Mutating a minibinder against a DUF5615 domain-containing protein

The target was a DUF5615 domain-containing protein from Lewinellaceae.

Target sequence: MKFLVDTQLPFKLAVALRRMGFEASHTTDYKNGHLLDDEKIREIAIENQQVIITKDADFFNAYILFGAPPKVLYLTFGNISNKALLTYFQDHFEAIYDLFDADSEIIELSRAGYADRTLST

Starting binder: NQEEEEFRRKERELREDFEEAVEYITRTAIRKWGPKESPEELRRLIESGVAYARAMYEEKLRELRAAR

Predicted starting complex, target first:
Amino acid sequence: MKFLVDTQLPFKLAVALRRMGFEASHTTDYKNGHLLDDEKIREIAIENQQVIITKDADFFNAYILFGAPPKVLYLTFGNISNKALLTYFQDHFEAIYDLFDADSEIIELSRAGYADRTLST
Amino acid sequence: NQEEEEFRRKERELREDFEEAVEYITRTAIRKWGPKESPEELRRLIESGVAYARAMYEEKLRELRAAR
């Protein structure tokens, strides 16, 4: 299972996920990746079978309208330091990964922990 | 005092995050695209990514200062 960290999130998140043993990239790993709009990022994630990690509601809204693929990890922390963000990922990401592996399609991660938001039927 | 120390810590963290982003972007570009691209195109790719990282840093810095 592969992950793509959106441009607005730090590259350090992708590095941390790789150190934890997961396959992850950041949009800046692509040539001119910081210039990609949300539609292009979705196209890349679909083509490469990547779960998008993002704080941008546009990806959540696209899931509501079109479903998976792509699967989405949606972050709703608001303003958060990179250090605190990495701590939340260290604490919760293995459980989140297991949910995606069990066919969950969209998961919210916030200061309250994680919640499966996958639409039924 | 404590509020000032926290502000200075957050400001320092934003600067460090920016510097690390520049290093990551530069190292990634050289490793991935250096063998394939002309030196001029490689410079343009790095400059574009660094400009983005700076814009994000400046935006976060403005937000931090406005919340003070």
């Amino acid at each position: 299972m592969k992950f793509l960290v959106d441009t607005q999130l730090p590259f350090k998140l992708a590095v941390a996920l790789r150190r934890m043993g997961f396959e992850a990239s950041h949009t800046t790993d692509y040539k001119n990746g910081h210039l990609l709009d949300d539609e292009k990022i979705r196209e890349i994630a679909i083509e490469n079978q990547q779960v998008i990690i993002t704080k941008d509601a546009d990806f959540f809204n696209a899931y509501i309208l079109f479903g998976a693929p792509p699967k989405v990890l949606y972050l709703t922390f608001g303003n958060i330091s990179n250090k605190a963000l990495l701590t939340y990922f260290q604490d919760h990401f293995e459980a989140i990964y297991d949910l995606f592996d069990a066919d969950s399609e969209i998961i919210e991660l916030s200061r309250a922990g994680y919640a499966d938001r996958t639409l039924s039927t | 005092n404590q509020e000032e120390e926290e502000f200075r810590r957050k400001e320092r963290e934003l600067r460090e995050d920016f510097e690390e982003a520049v290093e990551y972007i530069t190292r990634t570009a050289i490793r991935k695209w250096g063998p394939k691209e002309s030196p001029e195109e490689l410079r343009r790719l790095i400059e574009s990514g660094v400009a983005y990282a700076r814009a994000m840093y400046e935006e976060k810095l403005r937000e931090l200062r406005a919340a003070r």

Both the structures and the changes in binding described here were computed, not measured at the bench.

The first mutant combined A21G, Y24F and E63R. In the binder's first helix, A21 and Y24 rested on target F11, and Y24 also hydrogen-bonded to target D29; E63, in the second helix, had no lasting contact. With these mutations, the binder was expected to bind far less tightly, and no reliable pose emerged. Losing the tyrosine hydroxyl and putting a flexible glycine in a helix could both have hurt.

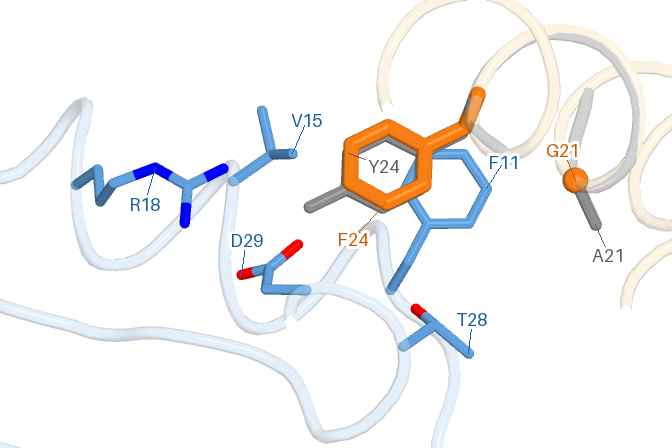
Y24F and A21G on the starting pose near target F11 and D29, with old side chains gray, new ones orange and target residues blue. The close-ups each come from a single predicted structure, whose polar contacts are dashed; the text goes by what most predictions agree on, which may be fewer bonds.

Next came D17E, A21R and Y24K, which replaced both of those F11 contacts and the first-helix aspartate that hydrogen-bonded to target N82. The predicted grip was greatly loosened, with no dependable placement. Two positive charges probably made poor neighbors for a phenyl ring, though the longer acid may also have mattered.

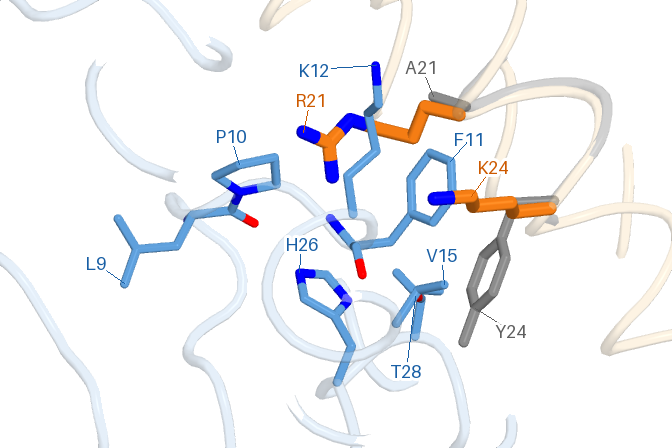
Y24K and A21R on the starting pose, near target F11 and K12.

E20Y, W33E and G49L were tried together. Binder E20 lay against target F11 and formed a salt bridge with K12, W33 covered the target's D29, Y30 and K31, and G49 only grazed its H34. The computed verdict was severe impairment, and the pose was uncertain. Giving up both a salt bridge and a broad aromatic surface could account for that.

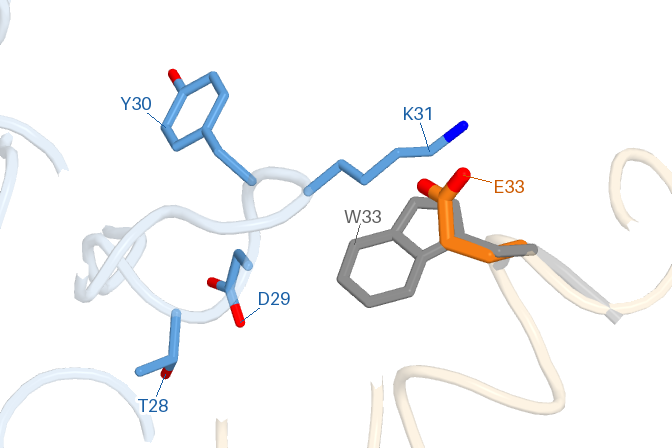
W33E on the starting pose, beside target D29, Y30 and K31.

E37A altered the loop between the binder's helices, where the glutamate paired with target K31. Predicted affinity stood below that of the current lead, still the starting design. The alanine made no persistent contact, and W33 lost its packing against target D29. Binder E41 took over the bridge to K31, but apparently could not make up for the original arrangement.

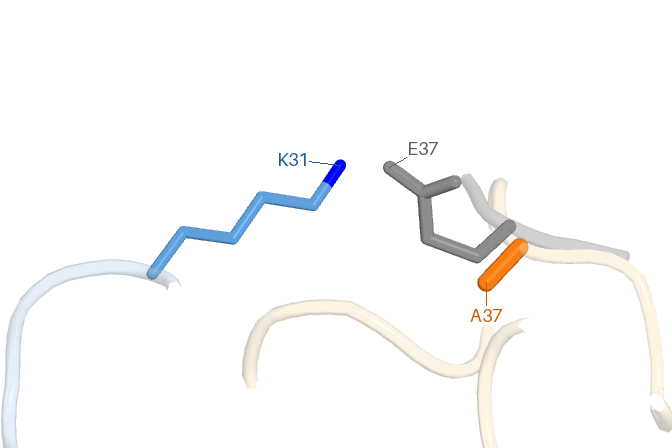
E37A and target K31.

L45N and M56I changed the second helix, where L45 leaned on target K31 and M56 on target Q8. This binder was expected to bind less tightly. N45 merely brushed the target's K31, N32 and H34, and I56 hardly reached its T7. Leucine probably suited the lysine's hydrocarbon stem better than a polar amide did, but either mutation could have been responsible.

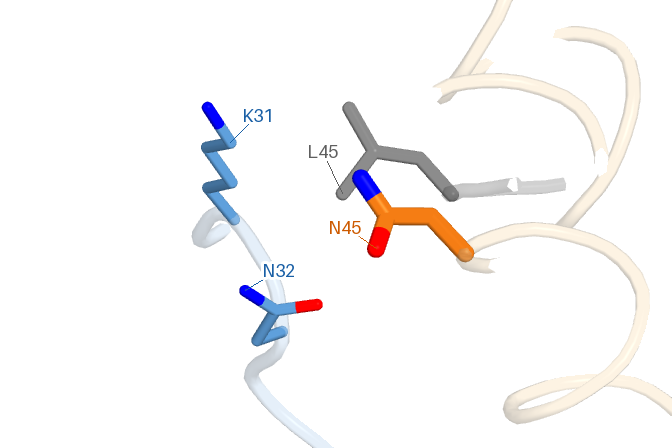
L45N beside target K31 and N32.

Y24L was paired with S48N. Y24 touched target F11 and D29, while S48, in the second helix, hydrogen-bonded to target H34 through both backbone and side chain. The modelled grip weakened sharply, leaving no trustworthy pose. Leucine could not supply the tyrosine's hydrogen bond, and asparagine may have fitted the histidine poorly.

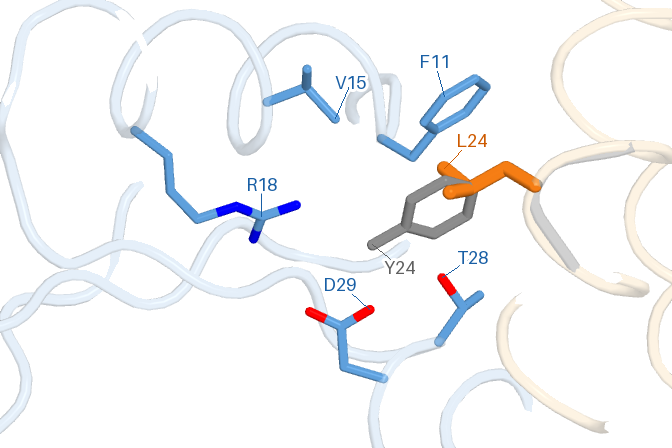
Y24L on the starting pose, near target F11, R18 and D29.

E3A and M56Q changed a glutamate away from the interface and the methionine against target Q8. The prediction was essentially no change, and the current lead was retained. A3 stayed clear of the target, Q56 lightly touched target T7 and Q8, and W33 came off target D29. The methionine's packing therefore seemed dispensable.

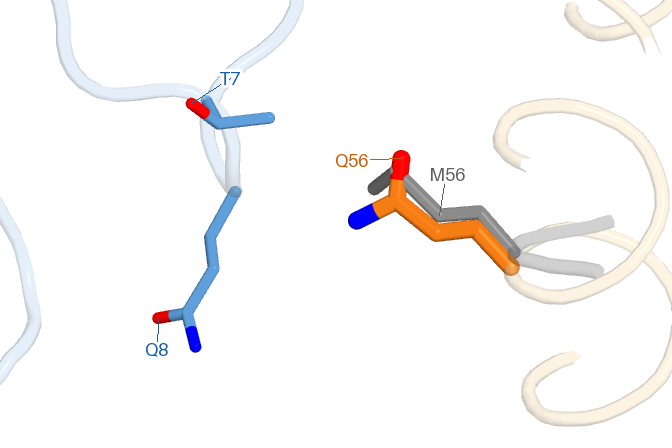
M56Q beside target T7 and Q8.

D17E, E37I and E63Q replaced the binder's partners for target N82 and K31, plus a residue with no regular partner. Computed affinity fell far below that of the current lead, and the binder could not be placed with confidence. Isoleucine could not form a salt bridge, and glutamate's extra carbon may have misaligned the hydrogen bond to N82.

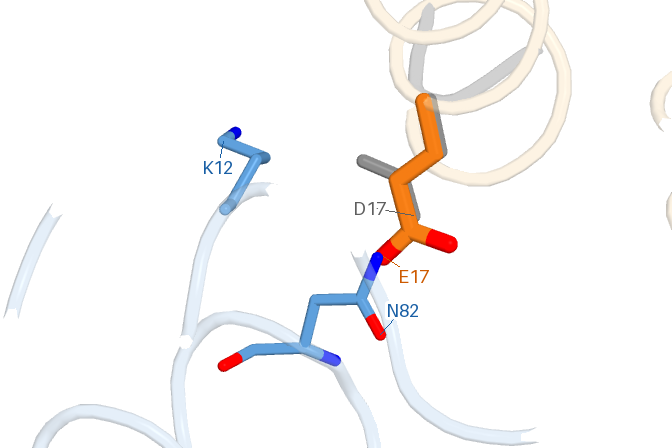
D17E on the starting pose, near target K12 and N82.

Another mutant carried Y24L, L45M and E63P. The tyrosine had contacted target F11 and D29, the leucine target K31, and the glutamate nothing consistently. Much weaker binding was expected, with no credible pose. Loss of Y24 was again a suspect, but so was proline, which tends to break a helix.

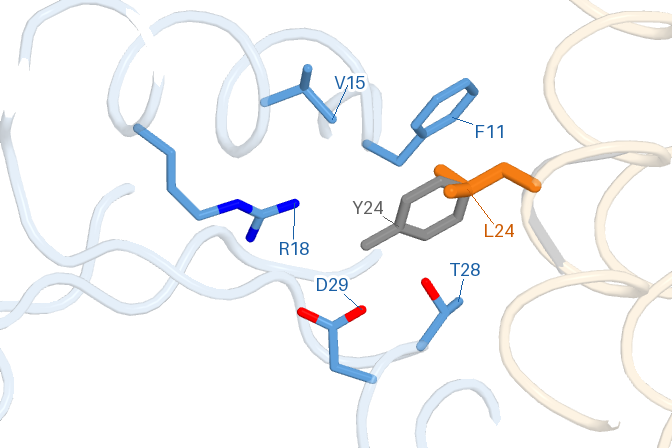
Y24L on the starting pose, with target F11, T28 and D29 nearby.

E37G and L45Y changed the two binder residues that held target K31 by charge and by packing. The predicted hold was drastically loosened, and the pose was unresolved. Glycine removed the charge while tyrosine may have crowded the lysine, so the pair plausibly undid this contact from both sides.

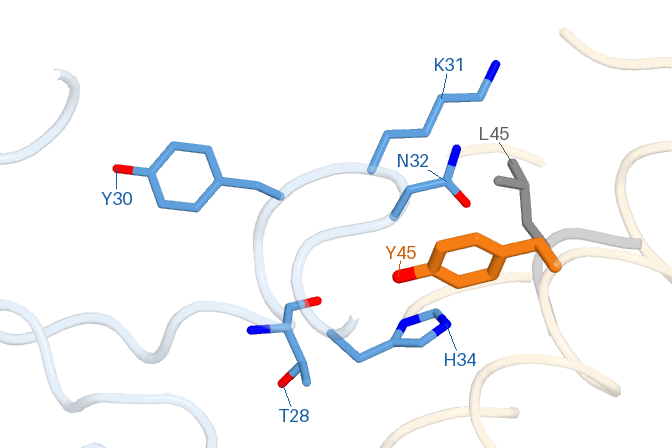
L45Y near target K31, N32 and H34.

D17K and E20N replaced the acid bonded to target N82 and the one against target F11 and K12. The forecast was a large impairment, without a convincing complex. Removing two negative charges and adding a positive one near the target's K12 probably turned attraction into repulsion.

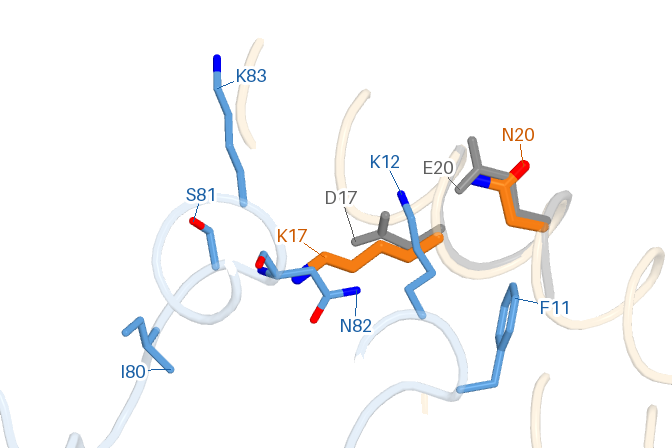
E20N and D17K on the starting pose, near target F11, K12 and N82.

E20D, A21Q and Y52M came next. Binder E20 met target F11 and K12, A21 met F11, and Y52, in the second helix, lay on target T7 and H34. Predicted affinity ended well beneath that of the current lead, and no pose was secure. Since aspartate preserved the charge, the likelier causes were a polar amide beside F11 or the missing ring at position 52.

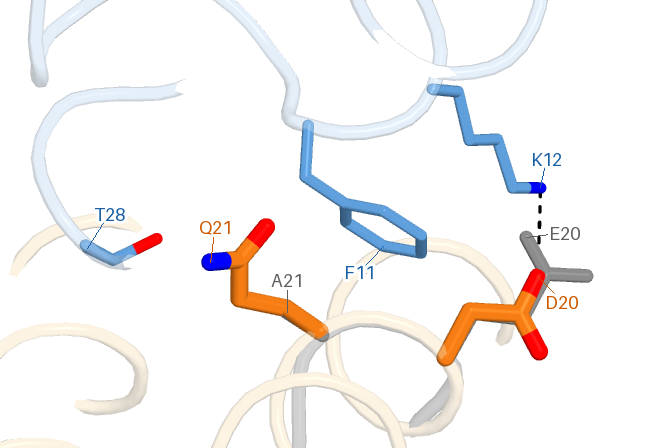
E20D and A21Q near target F11, K12 and T28.

S48R, on its own, replaced the serine bonded to target H34. The binder was expected to bind about as tightly, and the current lead stayed. The pose was different, however, with R48 only skimming target L65. The result thus reflected another way of docking and did not show that arginine fitted the original site.

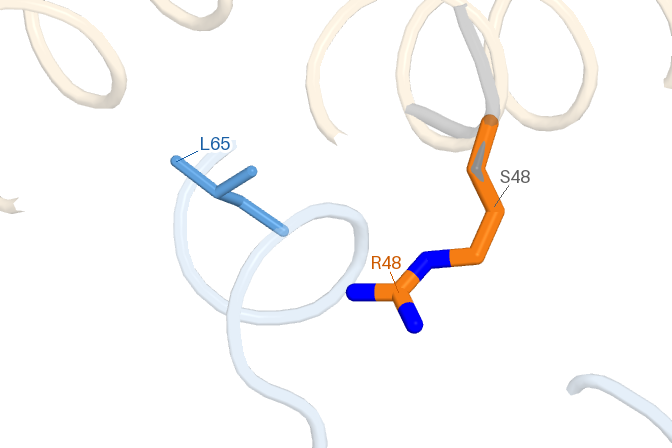
S48R near target L65, with the earlier binder laid onto the new pose.

D17A removed just the carboxylate that hydrogen-bonded to target N82. The computed grip became far weaker, and a reliable pose was lost. Here the effect belonged to a single residue, suggesting that the aspartate anchored this end of the interface. Its replacement might also have been enough to explain the earlier D17E and D17K mutants.

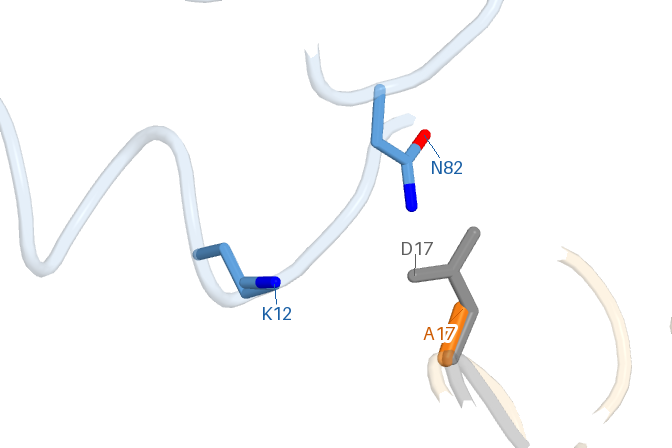
D17A on the starting pose, near target K12 and N82.

E20D, Y52F and M56Q changed the residues facing target F11 and K12, T7 and H34, and Q8, respectively. The predicted verdict was improvement, and this mutant became the current lead. D20 kept the F11 contact and the salt bridge, and now packed against K12 too. F52 still covered T7 and H34, while Q56 hydrogen-bonded to the backbone of T7. The shorter acid may have allowed a closer fit, and the tyrosine hydroxyl seemed unnecessary, but no mutation could be credited individually.

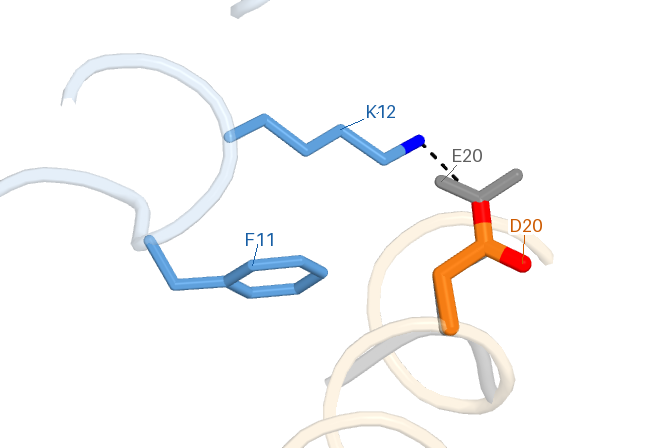
E20D beside target F11 and K12.

R15L and V22A were added to that design, at first-helix positions with no sustained target contact. Predicted affinity rose above that of the current lead, and both were carried forward. Neither new residue engaged the target, and a salt bridge between binder D17 and target K12 in the previous lead disappeared. The contacts did not explain the gain; an effect on the binder's own fold was possible.

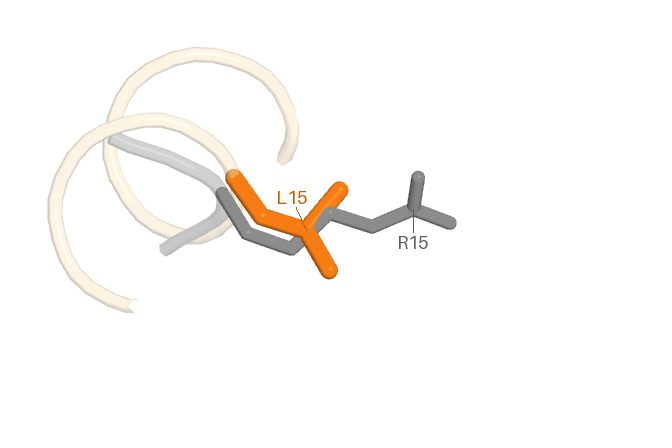
R15L, with no target residue close enough to draw.

A21L then enlarged the alanine that rested on target F11. With it, the binder was expected to bind more tightly, and the mutant took over as the current lead. L21 packed against the same ring, presumably burying more of it. Glycine, arginine and glutamine here had all appeared in much poorer mutants, which fitted a preference for nonpolar bulk, although each had come with other mutations.

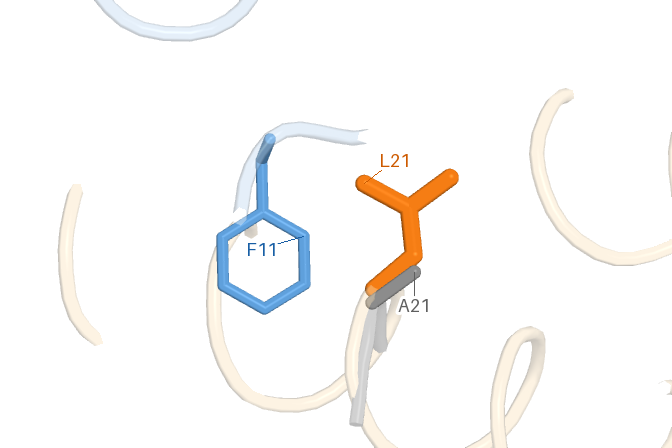
A21L and target F11.

E3A and E63A removed an acid from each helix, neither in regular contact with the target. The modelled grip stayed about as it was, and the pair was not kept. The alanines made no lasting contacts either, so these charges seemed to contribute little.

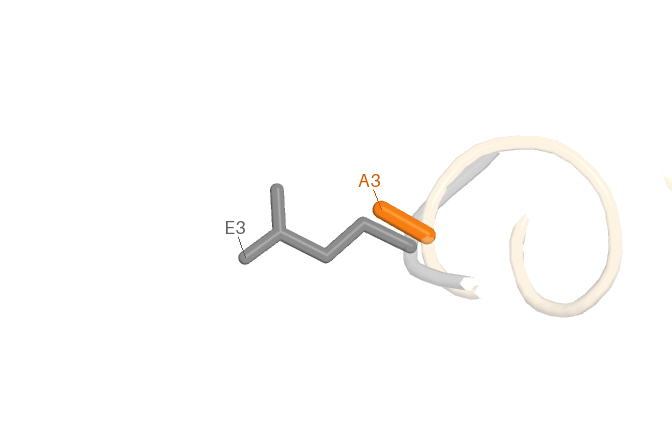
E3A, with no target residue within drawing range.

N1S changed the binder's amino-terminal residue, which had no stable partner on the target. The prediction was no real change, and the current lead remained. Serine likewise stayed out of the interface, as might be expected at a loose chain end.

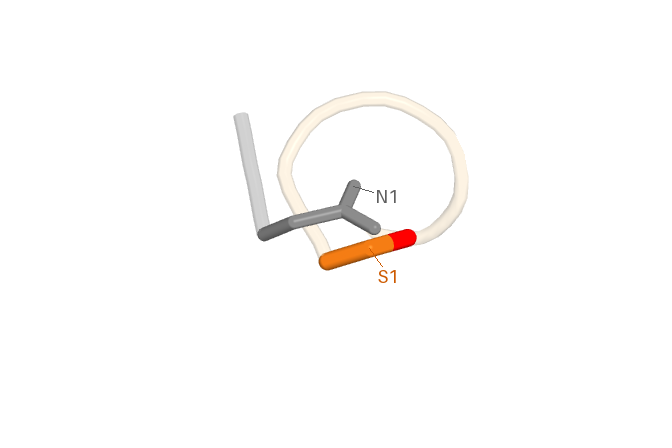
N1S, with no target residue near enough to show.

The best design overall carried R15L, E20D, A21L, V22A, Y52F and M56Q. It was predicted to bind far better than the start, with a confidently modelled interface. In it, binder Y24 also hydrogen-bonded to target R18 and binder I25 packed against target T28, while Q56 was no longer among the steady contacts.

Final binder: NQEEEEFRRKERELLEDFEDLAEYITRTAIRKWGPKESPEELRRLIESGVAFARAQYEEKLRELRAAR

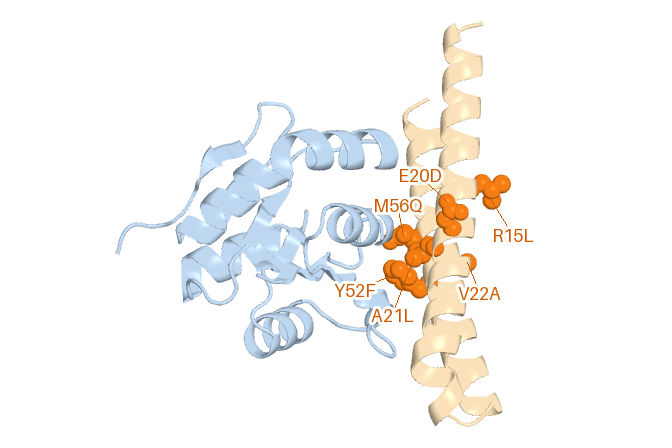
The final complex, with the target pale blue, the binder pale orange and side chains that differ from the start as orange spheres.

For this target, the predictions favored nonpolar cover for F11 with acids close by. On the binder, that meant leucine at 21, aspartate at 17 for target N82, and an acid at 20 for target K12. Tyrosine at 24 offered both a ring for F11 and hydrogen bonds to target R18 and D29, though it was never mutated alone. Around the target's D29 to H34 loop, the favored design used K32 to bond to the D29 backbone, W33 and L45 for packing, E37 to pair with K31, S48 to hydrogen-bond to H34, and an aromatic ring at 52 over T7 and H34.

The predictions argued most directly against removing binder D17 or E37, and a bulky arginine at 48 changed the pose without a gain. With less certainty, they also disfavored replacing Y24, W33 or L45, losing the acid at 20 or the ring at 52, and putting glycine or a polar side chain at 21 against the target's F11.